Biochemist: Our target is a polymerase nucleotidyl transferase domain-containing protein from unclassified Planctomycetota, possibly just one domain of it.

Target sequence: MPVRSTGSADMQMSAEEHDALSRVAQALRDRFGAKEVILYGSAARGQLDEESDIDLLVVLPRMDWEIQKQIIGVCFEAQLVCGRVFSATCFTTQEMASSPLRSSPLVLAARREGQDL

Starting minibinder, 63 residues: MKRFKKGESQVVRFSYGGKILRLIVKLNEDDEVEIINEDPNDPSVPEEVKEEIKEIAEEHILS

Predicted starting complex, target first:
Amino acid sequence: MPVRSTGSADMQMSAEEHDALSRVAQALRDRFGAKEVILYGSAARGQLDEESDIDLLVVLPRMDWEIQKQIIGVCFEAQLVCGRVFSATCFTTQEMASSPLRSSPLVLAARREGQDL
Amino acid sequence: MKRFKKGESQVVRFSYGGKILRLIVKLNEDDEVEIINEDPNDPSVPEEVKEEIKEIAEEHILS
């Protein structure tokens, strides 16, 4: 029986998915210094279905390919645990302060509908 | 735990070069990890990036 909350605060993720999301968010903050970890997309709107991904926008002070690879690994482990795809799109604090990327459709959607974890 | 099984495929999505790329990670019948483009009409993911994603997947799937 899938675990569903009928309360207004829940995003209709299973308990297992909530736990995996919490662990990913904690890892992003603790290991990579993330300043924002924003859940957006259908999960944030409470419209998650079986085919929907867990979409995260991550803002952190530094990014390079080695950091990106580690973040891919963190998301993939969560996916292996709960069976749902986790995707993290990362921006640096400098990019959010001064880059045209801060106005991209993805960032605007995450700012409009997202929930900072 | 829900671990990867033989014949199973899952999507990995990540940003690279300012774009969101998608790869399919598959564990084949010989317990080998294969990396496949999710959408054959998208620009190709560089082979060295695919190899690095394969190594990440191997570390998490094959213990």
């Amino acid at each position: 029986m899938p675990v569903r909350s009928t309360g207004s605060a829940d995003m209709q993720m299973s308990a297992e998915e909530h736990d995996a999301l919490s662990r990913v968010a904690q890892a992003l903050r603790d290991r990579f210094g993330a300043k924002e970890v924003i859940l957006y997309g259908s999960a944030a709107r409470g419209q998650l279905d079986e085919e929907s991904d867990i979409d995260l926008l991550v803002v952190l002070p530094r990014m390079d390919w080695e950091i990106q690879k580690q973040i891919i690994g963190v998301c993939f482990e969560a996916q292996l645990v709960c069976g749902r795809v986790f995707s993290a799109t990362c921006f640096t604090t400098q990019e959010m302060a001064s880059s045209p990327l801060r106005s991209s459709p993805l960032v605007l959607a995450a700012r409009r509908e997202g929930q900072d974890l | 735990m829900k671990r990867f099984k033989k014949g199973e495929s899952q999507v990995v999505r990540f940003s690279y070069g300012g774009k969101i790329l998608r790869l399919i990670v598959k564990l084949n019948e010989d317990d080998e990890v294969e990396i496949i483009n999710e959408d054959p009409n998208d620009p190709s993911v560089p082979e060295e990036v695919k190899e690095e994603i394969k190594e990440i997947a191997e570390e998490h799937i094959l213990s």

What is the site like?

Structural biologist: The target presents a helical surface bearing hydrophobic Trp65, Ile72, Phe76 and Leu80, and an acidic patch at Asp53 and Asp55. The binder meets these mainly with its first strand and its helix. Every structure here, and every gain, loss or tie, is computed rather than measured.

Biochemist: What does histidine in place of the binder's Lys2 do?

Structural biologist: This loop lysine rests against target Cys82. Predicted binding is unchanged, so the starting design remains the current lead. Histidine only grazes target Leu80, suggesting that the old contact matters little.

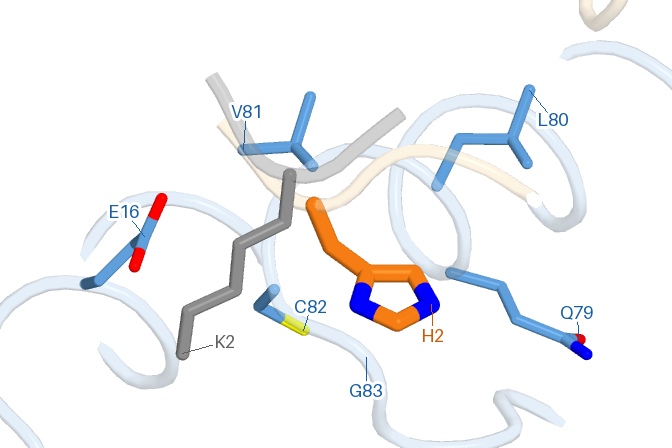
Histidine in place of Lys2 near target Leu80 and Cys82, with the old side chain gray, the new one orange and target residues blue. The close-ups each come from a single predicted structure, whose polar contacts are dashed; the text counts only contacts that most of the models share.

Biochemist: And lysine in place of Arg13, with isoleucine in place of His60?

Structural biologist: Arg13, on the first strand, forms salt bridges with target Asp53 and Asp55. Helical His60 touches target Gly73 and Phe76 and hydrogen-bonds to Glu77. This design is predicted to bind far better and becomes the current lead. Lysine keeps both bridges and adds target Val85, isoleucine covers histidine's patch, and binder Ser15 now meets target Thr89. Improved nonpolar packing may explain it, though neither swap can be credited alone.

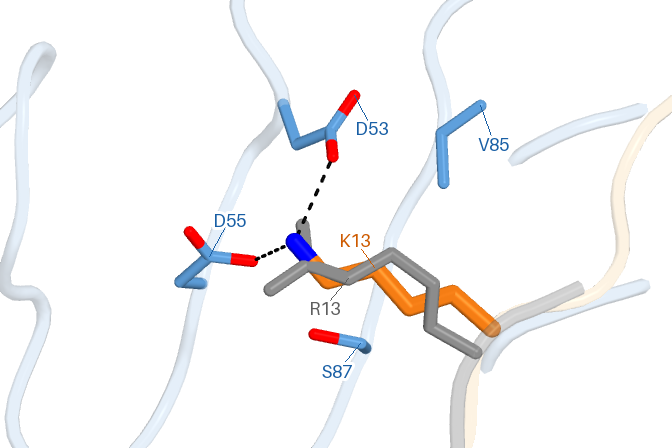
Lysine in place of Arg13, with target Asp53, Asp55, Val85 and Ser87.

Biochemist: What about threonine in place of Ser9, arginine in place of Lys13, and lysines in place of Glu38 and Ile60?

Structural biologist: Lys13 and Ile60 make the contacts just described, while the other two make no lasting ones. The design is predicted to bind worse. Arginine loses target Val85, and Lys60 gains a bridge to target Glu77, which may not repay putting charge beside Phe76.

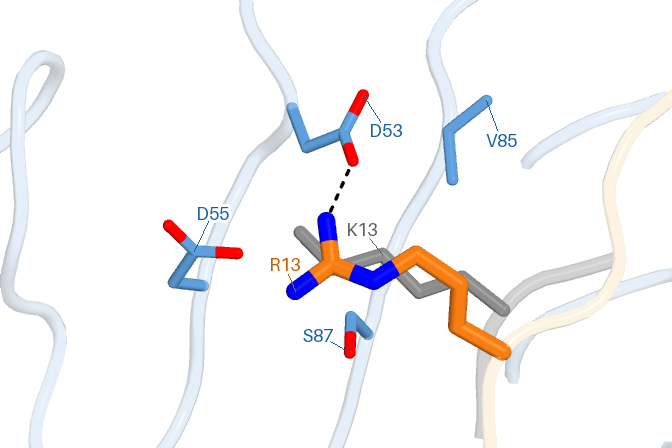
Arginine in place of Lys13, beside target Asp53, Asp55 and Val85.

Biochemist: Valine in place of Phe14 and histidine in place of Ser15?

Structural biologist: On the first strand, Phe14 touches target Ile72, while Ser15 meets target Thr89 and makes a backbone hydrogen bond to Gln68. Predicted binding is far worse. Those contacts all survive, so they don't explain the drop.

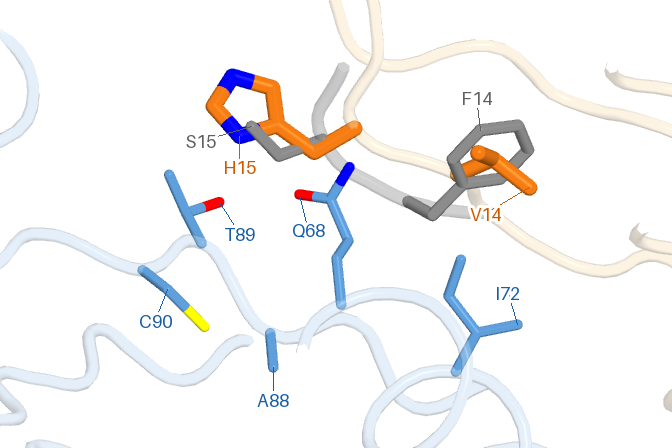
Valine in place of Phe14 and histidine in place of Ser15, near target Gln68, Ile72 and Thr89.

Biochemist: Glycine in place of Asp31?

Structural biologist: This third-strand residue has no stable target partner. The design is predicted to bind about as well, and the current lead stays. Glycine finds no partner either.

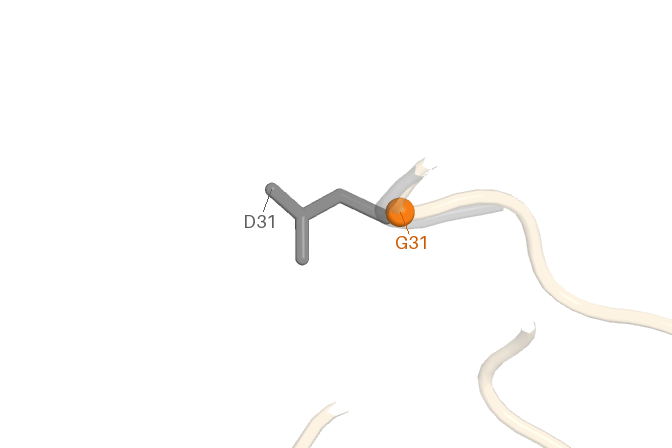
Glycine in place of Asp31, with no target residue nearby.

Biochemist: Suppose we take tyrosines in place of Lys2 and Phe14, leucine in place of Gln10, and phenylalanine in place of Tyr16?

Structural biologist: Lys2 skims the target around Leu80, Gln10 hydrogen-bonds to target Gln79, and Phe14 and Tyr16 touch target Ile72 and Trp65, respectively. The combination is predicted to bind far worse. Packing expands at binder positions 2, 10 and 14, but Phe16 lets go of Trp65, and the hydrogen bonds from positions 10 and 15 disappear. Those losses may outweigh the gains.

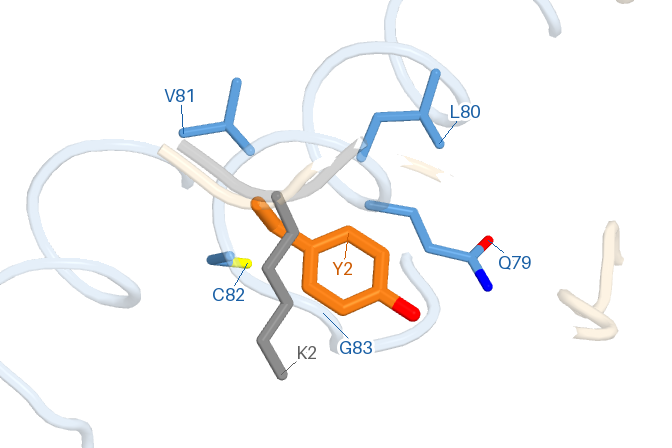
Tyrosine in place of Lys2, near target Leu80, Val81 and Gly83.

Biochemist: How about lysine in place of Arg3, alanine in place of Val45, aspartate in place of Glu52, and valine in place of Ala57?

Structural biologist: The loop residues, Arg3 and Val45, have little or no target contact. On the helix, Glu52 touches target Trp65 and bridges to Lys69, while Ala57 just reaches target Phe76. Predicted to bind better, this becomes the current lead. Aspartate keeps the bridge and hydrogen-bonds to Trp65, and the larger valine settles against Phe76. Either could contribute.

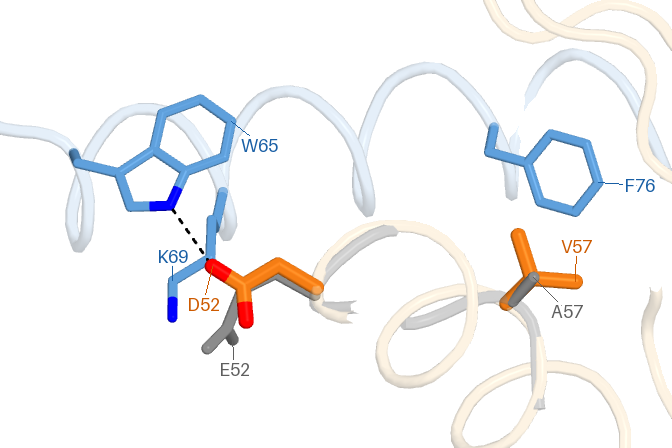
Aspartate in place of Glu52 and valine in place of Ala57, with target Trp65, Lys69 and Phe76.

Biochemist: Phenylalanine in place of Lys13?

Structural biologist: That lysine pairs with both target aspartates. Without it, the design is predicted to bind far worse. Phenylalanine retains only target Ser87, binder Arg22 loses its bridge to target Asp53, and binder Ser15 loses its contacts. The ring cannot balance the acidic patch and probably disturbs its neighbours.

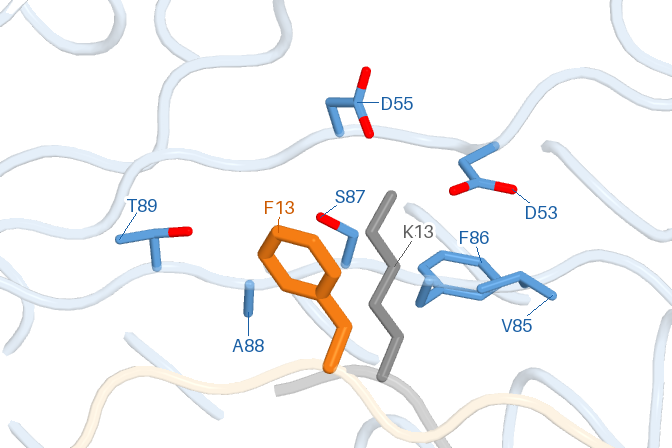
Phenylalanine in place of Lys13, near target Asp53, Asp55 and Ser87.

Biochemist: Methionine in place of Gln10, plus glutamine in place of Arg22?

Structural biologist: Gln10 hydrogen-bonds to target Gln79 and lies against Phe76 and Leu80. Arg22 reaches target Asp53 from the second strand. The pair is predicted to bind worse. Methionine preserves the packing, but the hydrogen bond and salt bridge go, and either loss could matter.

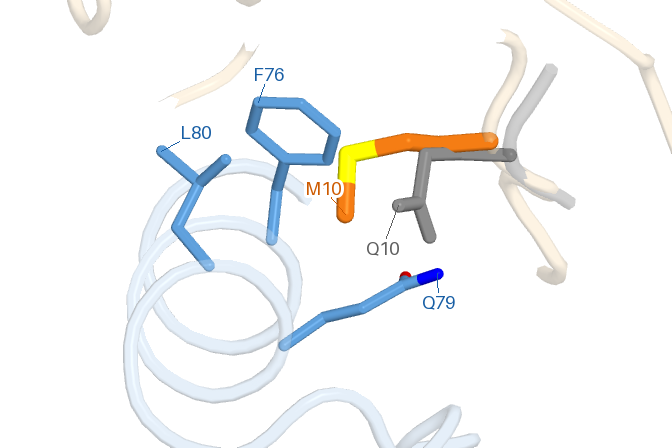
Methionine in place of Gln10, beside target Phe76, Gln79 and Leu80.

Biochemist: What of arginine in place of Lys13, alanine in place of Val25, glutamate in place of Asp52, and lysine in place of Ile60?

Structural biologist: Lys13 engages the target's acidic patch and Val85, Asp52 its Trp65 and Lys69, and Ile60 its Phe76 region. Val25 has no regular partner. Predicted binding is worse. The salt bridges persist and Lys60 adds one, but arginine loses Val85 and glutamate approaches target Glu66. Poorer packing or charge repulsion may be responsible.

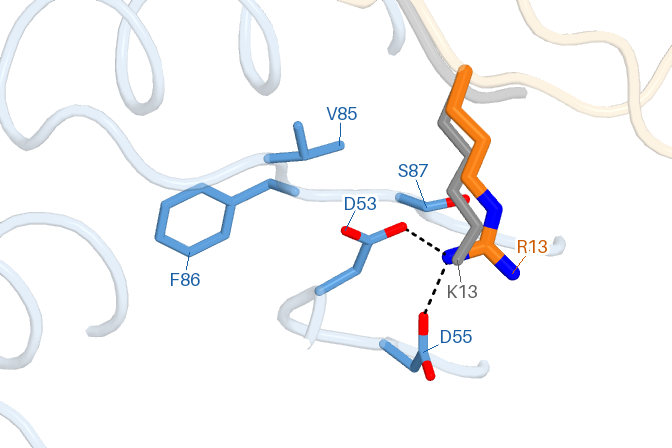
Arginine in place of Lys13, with target Asp53, Asp55 and Ser87.

Biochemist: And aspartate in place of Phe4, tyrosine in place of Phe14, asparagine in place of Ser15, and phenylalanine in place of Tyr16?

Structural biologist: In that order, the originals touch target Phe76, Ile72, Thr89 and Trp65. This design is predicted to bind far worse. Each of those contacts vanishes, Tyr14 meets target Trp65 instead, and the binder shifts, plausibly because hydrophobic anchors are lost.

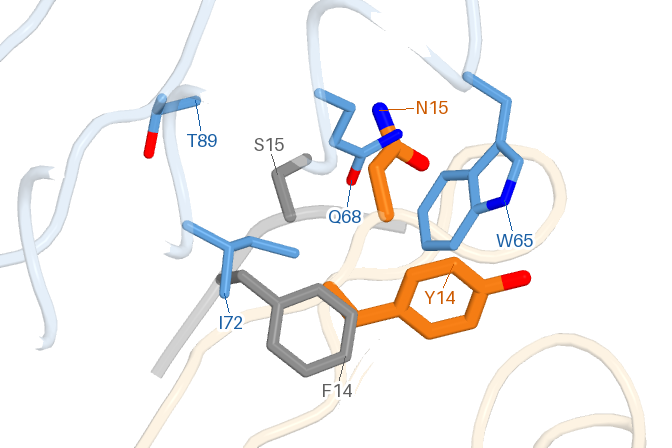
Tyrosine in place of Phe14 and asparagine in place of Ser15, near target Trp65, Gln68 and Ile72.

Biochemist: Tyrosines in place of Phe4 and Ile61?

Structural biologist: Loop residue Phe4 leans on target Phe76, and helical Ile61 brushes target Leu80. Predicted binding holds level, so the current lead stands. Tyr4 moves to Leu80 while Tyr61 covers both residues, perhaps an even trade.

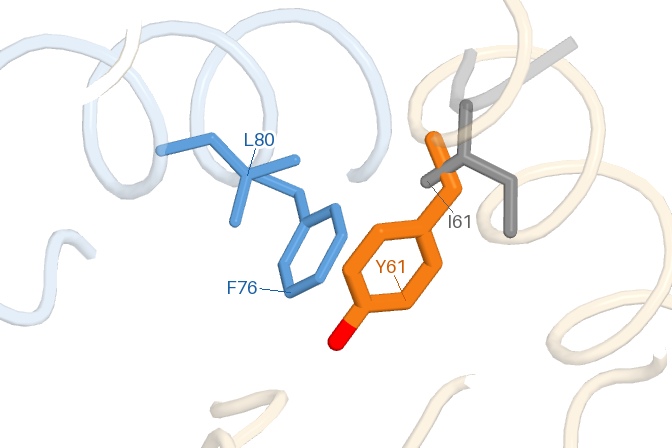
Tyrosine in place of Ile61, beside target Phe76 and Leu80.

Biochemist: What about tyrosine in place of Val11, arginine in place of Phe14, isoleucine in place of Arg22, and valine in place of Ile56?

Structural biologist: Val11 makes a backbone hydrogen bond to target Gln79, and the others meet target Ile72, Asp53 and Lys69, respectively. The design is predicted to bind far worse. Its placement is too uncertain to read contacts from, though a charge facing Ile72 and the loss of one facing Asp53 could both hurt.

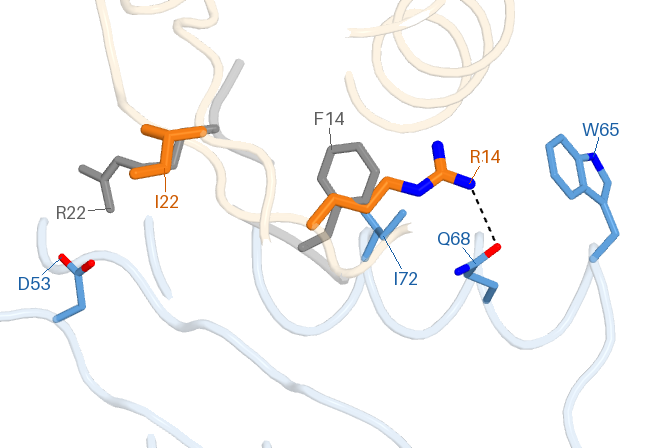
Arginine in place of Phe14 and isoleucine in place of Arg22, with target Asp53 and Ile72.

Biochemist: Leucine in place of Lys13 and glutamine in place of Arg22?

Structural biologist: Both originals bridge to the target's acidic patch. This one is predicted to bind worse. Leucine touches only target Val85 and glutamine has no lasting partner, again suggesting that the patch needs positive charge.

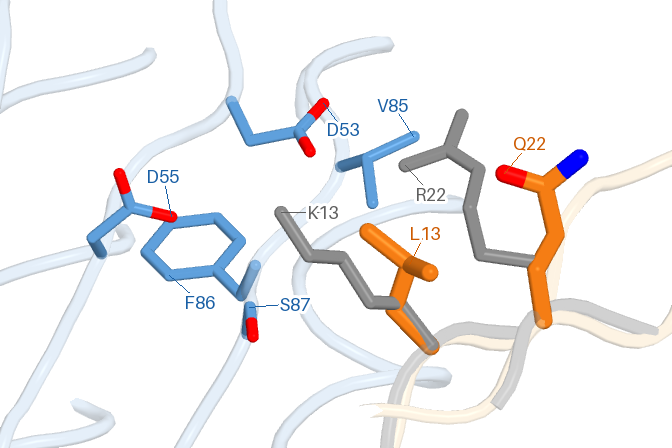
Leucine in place of Lys13 and glutamine in place of Arg22, near target Asp53, Asp55 and Val85.

Biochemist: Tyrosine in place of Ile56?

Structural biologist: This helical isoleucine lies against target Lys69. The swap makes predicted binding worse. Tyrosine also reaches target Gln70 and Gly73, but binder Gln10 loses target Leu80, so the extra bulk may unsettle the fit.

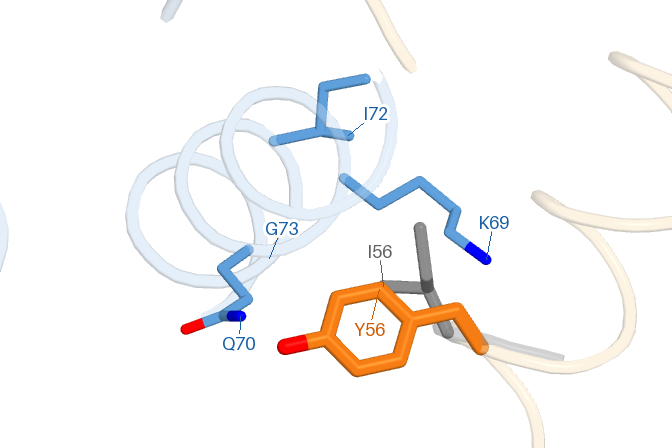
Tyrosine in place of Ile56, beside target Lys69, Gln70 and Gly73.

Biochemist: Proline in place of Asn41?

Structural biologist: Asn41 sits in a loop without sustained target contact. The design is predicted to bind better and becomes the current lead. Proline has no partner either, so contacts offer no explanation, though it may stiffen the loop.

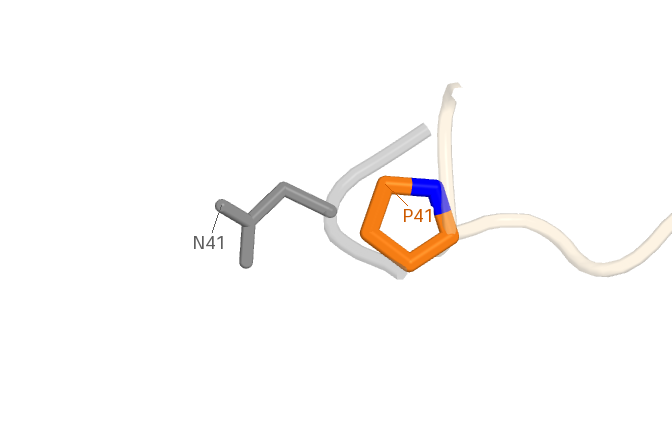
Proline in place of Asn41, with no target residue nearby.

Biochemist: Which design is best overall?

Structural biologist: That one, which is predicted to bind far better than the start. It carries forward Lys3, Lys13, Pro41, Ala45, Asp52, Val57 and Ile60.

Final sequence: MKKFKKGESQVVKFSYGGKILRLIVKLNEDDEVEIINEDPPDPSAPEEVKEDIKEIVEEIILS

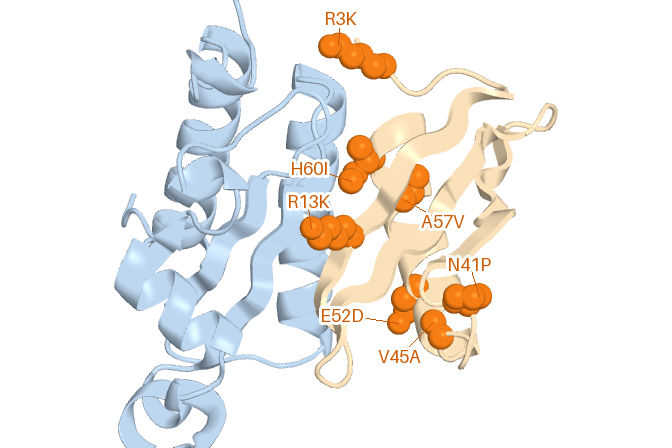
The final complex, with the target pale blue, the binder pale orange and side chains changed from the start as orange spheres.

Biochemist: So what does this target want from a binder?

Structural biologist: The predictions favor positive charge at binder positions 13 and 22, here lysine and arginine, facing the target's acidic patch. They favor nonpolar cover for the target helix: binder Phe4, Val12, Val57 and Ile60 around its Phe76, Phe14 on its Ile72, and Tyr16 on its Trp65. The best design also keeps hydrogen bonds from Gln10, Val11 and Ser15, a short acid at 52 facing target Lys69, and proline in the loop at 41.

They disfavor uncharged side chains at 13 and a bulky ring at 56. Designs replacing Phe14 or putting lysine at 60 also fare worse, though always alongside other swaps. Extra contacts alone don't ensure better predicted binding, especially when existing hydrogen bonds are lost.